Student: The target is a putative 4-hydroxy-4-methyl-2-oxoglutarate aldolase from Pseudomonadota: MIDSLPSIRVEPIQRPEASLVASLAGTPTGFIVDALGGSGALDYRIKPAIAAQWGFCGVAITCDCGPADNLALVHTLQYLAPGDVIVCATAEHHRCAVTGDLVLGMARNAGAIGFVTDGCVRDLPGLRAVGLPAYCMGVTPNSPHRSGPGTIGFPVTIAGHPINSGDVVVADQDGVVIVPQTSLQRVIDRLPAIRQAEAQADQSVRDGARLPGFLSPGS

The starting minibinder is: LLEELRRLFEWLRESIRIAIERYRRDAREHADASRRTQRDDPEDFIESLAWIRRQFRQSLRAILARA

A model of the two together, with the target as the first chain:
């Protein structure tokens, strides 16, 4: 077999049970944050590159490209499983795009359902055609290097938020929330009560409530 | 333990080599063009070295914690 690249370090990925991940599908990110205790979202600057192409719920596969390079991202394509979300760290490097439509098109073909980076992307018309939701901090046409070094499967940090491969990534129009594998069951267990409280509050607002229930007269 | 440390130091050496080669290549391309580059080559090189240092420290701590 061909030797691995010494500049790209790879760690095995432990994915949670697919049914647990699927149970979070379609859940508003705000509910998940509430189930986590009020935090867990990635930096507010991380938003869809294409406004109409948002949303996913999948398993993080992490790569760290470092600044100004994308070799690790390209090599990550070999490790994708259907339902994976690529979490691509660049150390917030914004002087070039970490990726464009060709690599993200290959990622979708390999089964990725989303892409998240603290860097920039390019090729917006091509990204629209690919249809893979890509959350990023910006758009710029400058090219990355493709020489390494990098990591795949190791923990990464996105704007101070640590992310492990196998964590669950939930994204909607509000942003991206990371559910650590160690918190996954607790989040799932708390969501029914959160959904019920939200439905009651929503109904009361639709019925004309001027105050939340705990401030209402006669409560 | 020794094999993990050996691989980590090999990674460090190769990572620094790649960063230097990238910087030298960018400098040659800039000099040939004779115009201001859109890429801030010294800043990218500094960022690369800082990132390599952080990756090395994190990996070393993880190896030692398992020892």
């Amino acid at each position: 077999m061909i030797d691995s690249l010494p500049s790209i370090r790879v760690e095995p990925i432990q994915r949670p049970e697919a049914s647990l991940v699927a149970s979070l599908a379609g859940t508003p990110t705000g509910f998940i944050v509430d189930a986590l205790g009020g935090s867990g979202a990635l930096d507010y600057r991380i938003k869809p590159a294409i406004a109409a192409q948002w949303g996913f719920c999948g398993v993080a596969i992490t790569c760290d490209c470092g600044p100004a390079d994308n070799l690790a991202l390209v090599h990550t394509l070999q490790y994708l499983a259907p339902g994976d979300v690529i979490v691509c760290a660049t150390a917030e490097h914004h002087r070039c795009a970490v990726t464009g439509d060709l690599v993200l098109g290959m990622a979708r073909n390999a089964g990725a359902i989303g892409f998240v980076t603290d860097g920039c992307v390019r090729d917006l018309p091509g990204l629209r055609a690919v249809g893979l939701p890509a959350y990023c901090m910006g758009v710029t046409p400058n090219s990355p290097h493709r020489s390494g070094p990098g990591t795949i499967g190791f923990p990464v940090t996105i704007a101070g938020h640590p992310i492990n491969s196998g964590d669950v990534v939930v994204a909607d129009q509000d942003g991206v929330v990371i559910v650590p594998q160690t918190s996954l069951q607790r989040v799932i267990d708390r969501l029914p009560a959160i959904r019920q409280a939200e439905a009651q509050a929503d109904q009361s607002v639709r019925d004309g409530a001027r105050l939340p229930g705990f401030l209402s007269p006669g409560s | 333990l020794l094999e993990e440390l050996r691989r980590l130091f090999e990674w460090l050496r190769e990572s620094i080599r790649i960063a230097i080669e990238r910087y030298r290549r960018d400098a040659r391309e800039h000099a040939d063009a004779s115009r201001r580059t859109q890429r801030d080559d010294p800043e990218d090189f500094i960022e690369s070295l800082a990132w390599i240092r952080r990756q090395f420290r994190q990996s070393l701590r993880a190896i030692l914690a398992r020892a």

Tutor: All the structures and outcomes here are computed predictions, not measurements.

Student: What happens with binder mutations Ser15 to Asn and Ile18 to Met?

Tutor: The calculation strongly disfavors them, and no reliable complex emerges. In the starting design, these first-helix residues rest against the target's Pro149 and Ser147, respectively. That loop may need a close fit, but either mutation could be responsible.

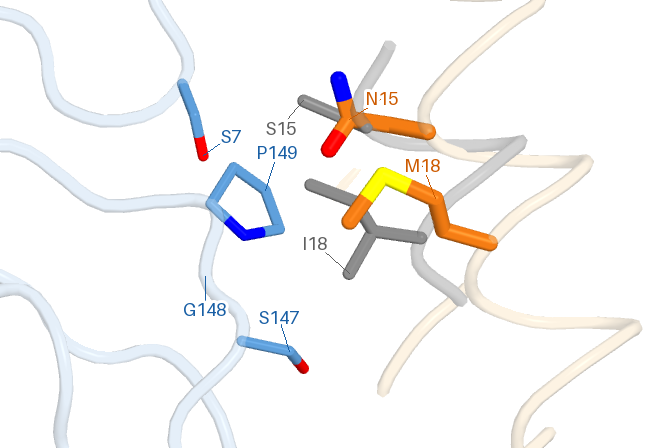
Ser15 to Asn and Ile18 to Met near Ser147 and Pro149, with old side chains gray, new ones orange and target residues blue. Each close-up shows one of several predicted models, with close polar atoms joined by dashes; the description keeps to bonds found in a majority of the models.

Student: And Glu14 to Thr with Glu43 to Val?

Tutor: The calculation is indifferent, so the starting design remains the current lead. Glu14 only grazes the target's Pro6 and Ser7, while threonine meets its Asp3. On the second helix, either residue at 43 just brushes the target's Arg95.

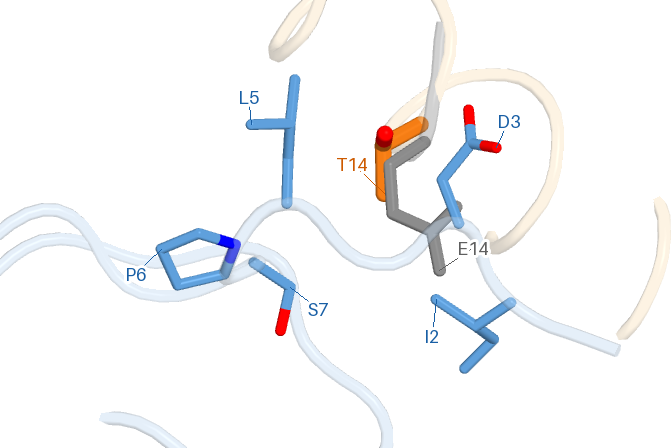
Glu14 to Thr near target Asp3, Pro6 and Ser7.

Student: What about Arg22 to Asn and Ser48 to Tyr?

Tutor: That pair is heavily disfavored, leaving the binder's placement uncertain. Arg22 lies against the target's His145 and hydrogen-bonds to its Gly148 backbone, which asparagine may be too short to reach. Tyrosine might also crowd the target's Pro67.

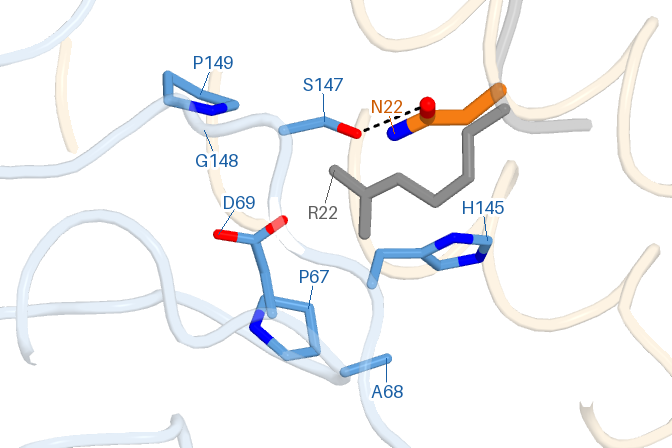
Arg22 to Asn near target His145 and Gly148.

Student: Arg22 to Ser, Glu47 to Asn and Gln55 to His?

Tutor: This variant is disfavored. Ser22 hardly reaches the target's His145, and Asn47 loses glutamate's hydrogen bond to His93 and salt bridge to Arg95. His55 trades a hydrogen bond with the target's Asp64 for one with Arg9, and meets Thr151 and Phe154, apparently without making up the losses.

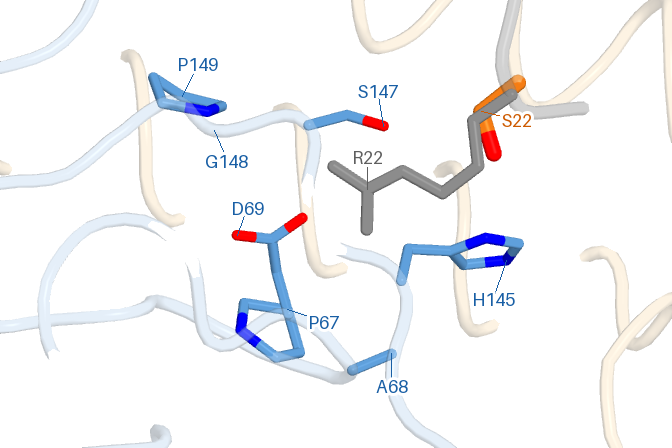
Arg22 to Ser near target His145 and Gly148.

Student: How about Glu14 to Leu, Ile18 to Glu and Arg39 to Tyr?

Tutor: The calculation disfavors these too. Leu14 meets the target's Ser4 and Glu18 adds a hydrogen bond to Ser147, but Tyr39 loses arginine's bond to the Ser143 backbone. The binder's Trp11 also lets go of the target's Ser7, so the backbone hydrogen bonds may matter more than the gains.

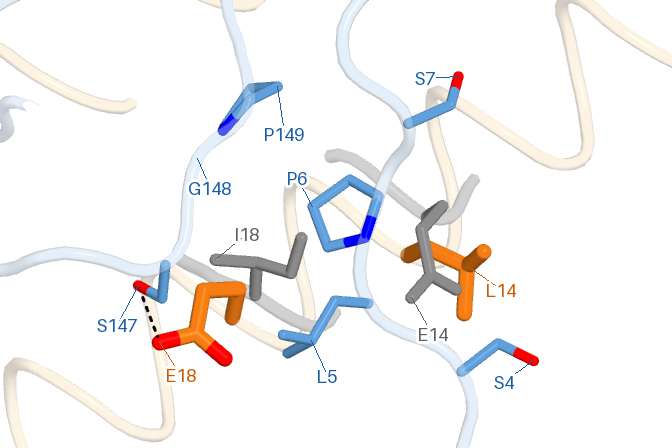
Glu14 to Leu and Ile18 to Glu near target Ser4 and Ser147.

Student: Glu14 to Lys, Arg25 to Leu and Asp44 to Glu?

Tutor: The result is about even. Lys14 hydrogen-bonds to the target's Leu5 backbone, while Leu25 gives up arginine's bond to His145. Glu44 leaves the target's Arg95 for Ala68 and His145, and the binder's Asp41 takes over the salt bridge, which plausibly compensates.

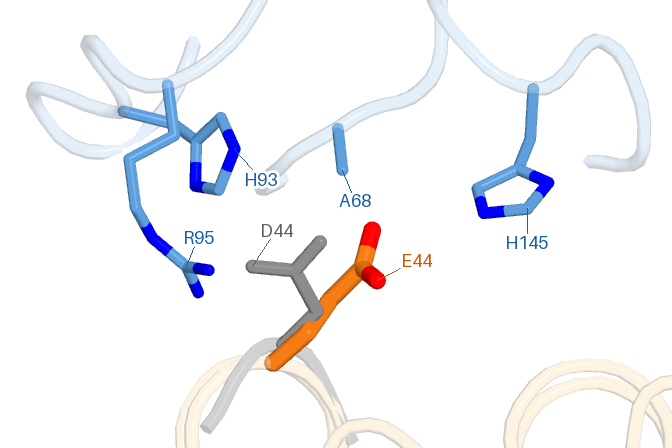
Asp44 to Glu near target Ala68, Arg95 and His145.

Student: What follows from Ser15 to Arg and Glu43 to Asp?

Tutor: They are sharply disfavored, with no dependable binding mode predicted. Position 43 has already tolerated valine, so I suspect position 15, where a larger side chain may not fit against the target's Pro149.

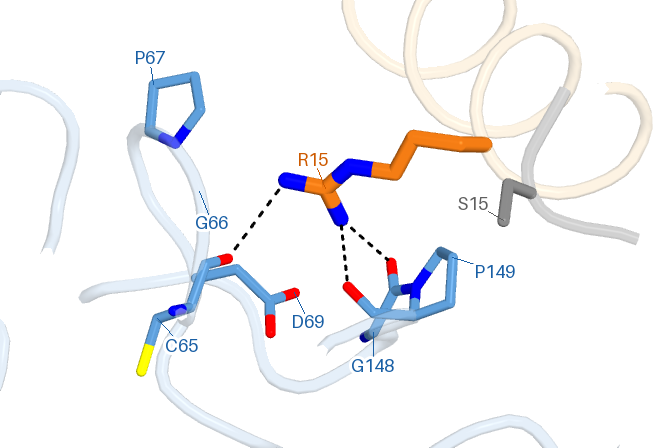
Ser15 to Arg near target Gly148 and Pro149.

Student: And Trp11 to Phe with Asp44 to Phe?

Tutor: The pair is disfavored by the calculation. Phe11 still covers the target's Ser7, Arg9 and Pro149, but lacks the ring NH that bonds to the Ser7 backbone. Phe44 lies against the target's His93 and Arg95, yet its salt bridge is gone, as is that of the binder's Glu47. Nonpolar contact seems a poor substitute here.

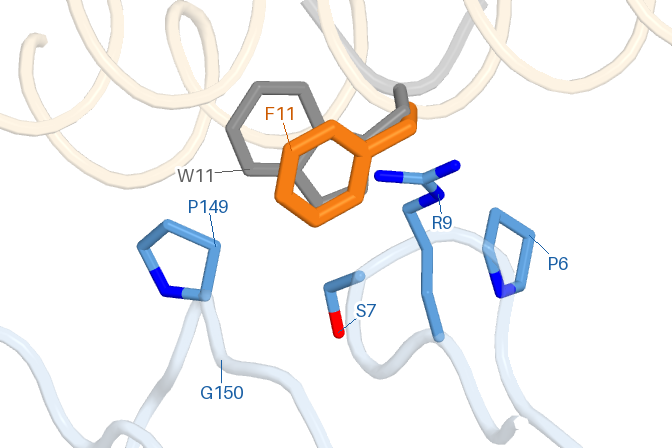
Trp11 to Phe near target Ser7, Arg9 and Pro149.

Student: Leu12 to Lys, Ala19 to Val and Leu60 to Arg?

Tutor: This variant is favored and becomes the current lead. Positions 12 and 60 make no lasting target contact before or after, and Val19 only skims the target's Pro149. The binder's Asp44 gains contact with the target's Ala68 and replaces Glu47 as the hydrogen-bond partner of His93. Any benefit looks indirect, and no single mutation can be credited.

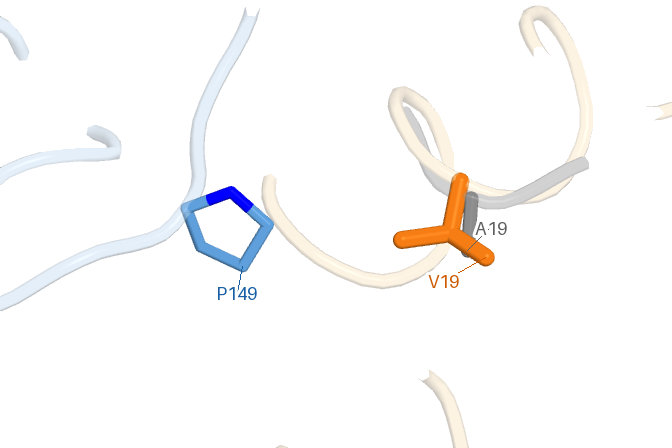
Ala19 to Val near target Pro149.

Student: From there, Ile18 to Phe, Asp44 to Glu and Glu47 to Leu?

Tutor: The calculation disfavors them by a wide margin. Phe18 keeps contact with the target's Ser147, and Leu47 with Pro67, but both 44 and 47 lose their salt bridges to Arg95, and Glu44 leaves His93. Glu44 was tolerated earlier, perhaps because other acids could still serve Arg95.

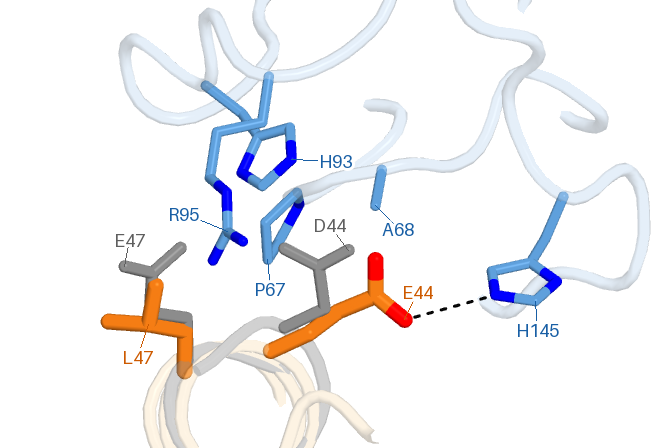
Asp44 to Glu and Glu47 to Leu near target Pro67, His93 and Arg95.

Student: Leu8 to Tyr, Asp40 to Glu and Arg54 to Pro?

Tutor: These are strongly disfavored, and the complex cannot be modelled with confidence. Leu8 touches the target's Arg9, while Asp40 and Arg54 contribute little direct contact. Proline may disrupt the second helix, though the bulkier tyrosine could also interfere.

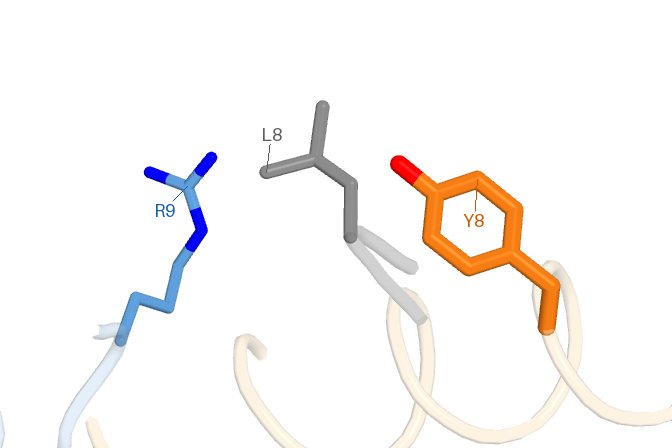
Leu8 to Tyr near target Arg9, with the variant laid onto the earlier design's pose.

Student: What about Glu43 to Leu and Arg61 to Ala?

Tutor: They are neither favored nor disfavored. In the current lead, Glu43 forms a salt bridge with the target's Arg95; leucine simply leans against it. Position 61 stays off the interface. That bridge seems dispensable while the binder's Asp44 and Glu47 remain.

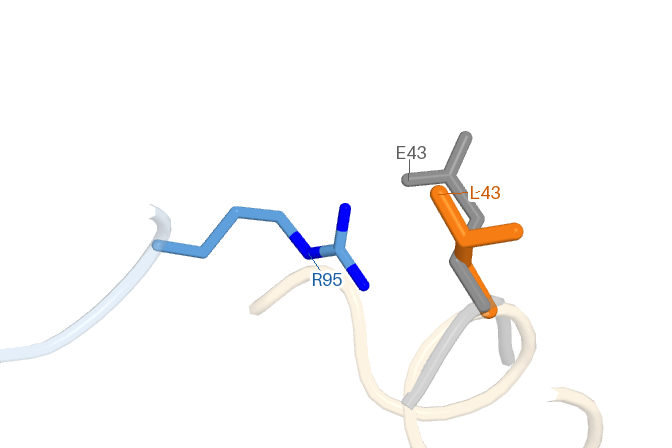
Glu43 to Leu near target Arg95.

Student: Trp11 to Lys and Arg54 to Glu?

Tutor: The calculation comes out heavily against them. Lys11 keeps contact with the target's Arg9 but loses Ser7 and Pro149, and brings like charges together. Arg54 only grazes the target's Ala91, which glutamate no longer does, so removing tryptophan is the likelier cause.

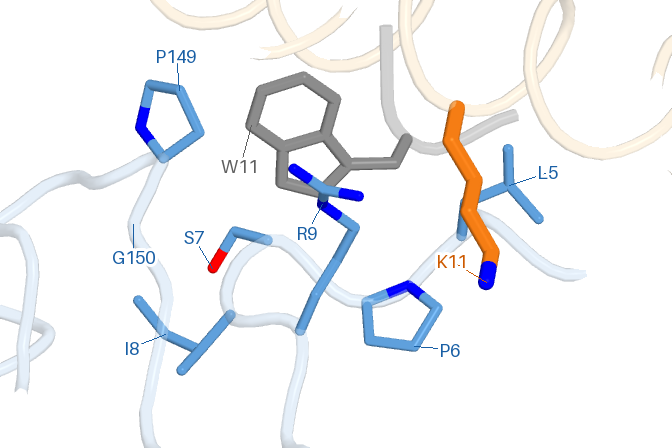
Trp11 to Lys near target Ser7, Arg9 and Pro149.

Student: And Ile20 to Thr with Pro42 to Leu?

Tutor: The calculation favors this pair, making it the current lead. Neither position holds a target contact before or after, and the binder's Arg22 loses a hydrogen bond to the target's Ser147, so the contacts do not explain the gain. Replacing proline might steady the second helix.

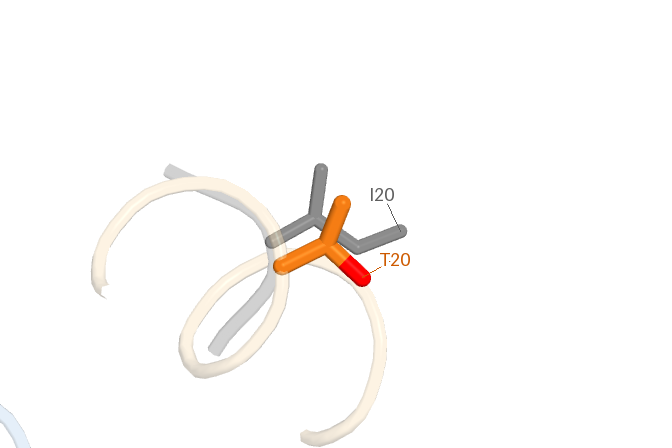
Ile20 to Thr, with no target residue close enough to be drawn.

Student: Leu2 to Ile, Arg13 to Val and Glu43 to Leu?

Tutor: Little changes, so the current lead stands. Positions 2 and 13 stay clear of the target. Leu43 again swaps the salt bridge to the target's Arg95 for simple contact, while the binder's Glu47 regains its hydrogen bond to His93.

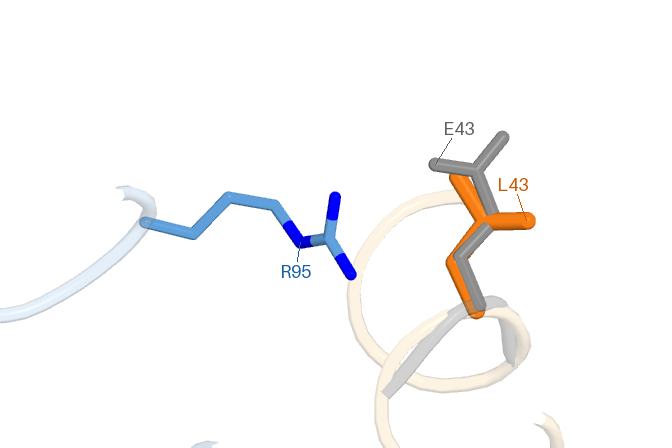
Glu43 to Leu beside target Arg95.

Student: Glu47 to Lys, Ser48 to Asn and Ser59 to Glu?

Tutor: The variant is disfavored. Asn48 gains a hydrogen bond to the target's Pro67 backbone, and Glu59 turns a hydrogen bond with Arg9 into a salt bridge. But Lys47 puts positive charge beside the target's Arg95, and the binder's Gln55 loses its bond to Asp64. Those costs probably outweigh the gains.

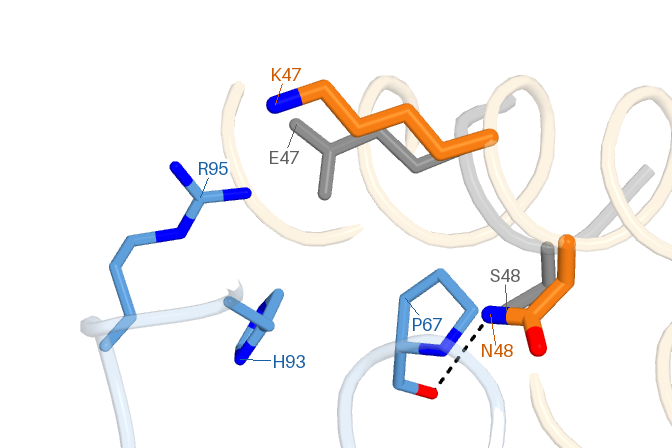
Glu47 to Lys and Ser48 to Asn near target Pro67 and Arg95.

Student: Which design is best overall?

Tutor: The one carrying Leu12 to Lys, Ala19 to Val, Ile20 to Thr, Pro42 to Leu and Leu60 to Arg. It is strongly favored over the start, with a confidently predicted interface: LLEELRRLFEWKRESIRIVTERYRRDAREHADASRRTQRDDLEDFIESLAWIRRQFRQSRRAILARA

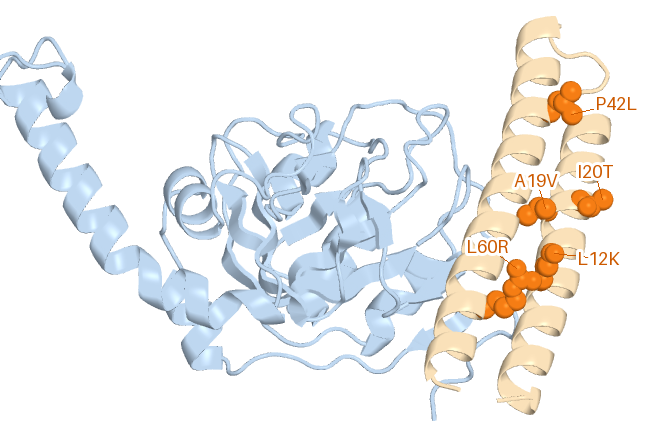
The final complex, with the target pale blue, the binder pale orange and side chains that differ from the start as orange spheres.

Student: What does this target want from a binder?

Tutor: On the first helix, the predictions favor tryptophan at 11 for the target's Ser7, Arg9 and Pro149, a small residue at 15 against Pro149, isoleucine at 18 against Ser147, and arginine at 22 for Asp69 and His145. On the second, they favor acids at 44 and 47 around the target's Arg95, while 43 tolerates a nonpolar residue.

The final model also has the binder's Trp51 spanning the target's Asp64, Pro67 and Pro149, with hydrogen bonds from Trp51 and Gln55 to Asp64, Asp26 to His145, and Ser59 to Arg9. Trp51 and Asp26 are never varied.

Because mutations come in groups, individual roles are inferences. Still, the predictions argue against bulk at 15, short side chains at 22, replacing Trp11, positive charge beside the target's Arg95, and proline within the second helix. The favored variants leave the main contact residues in place and change positions around them.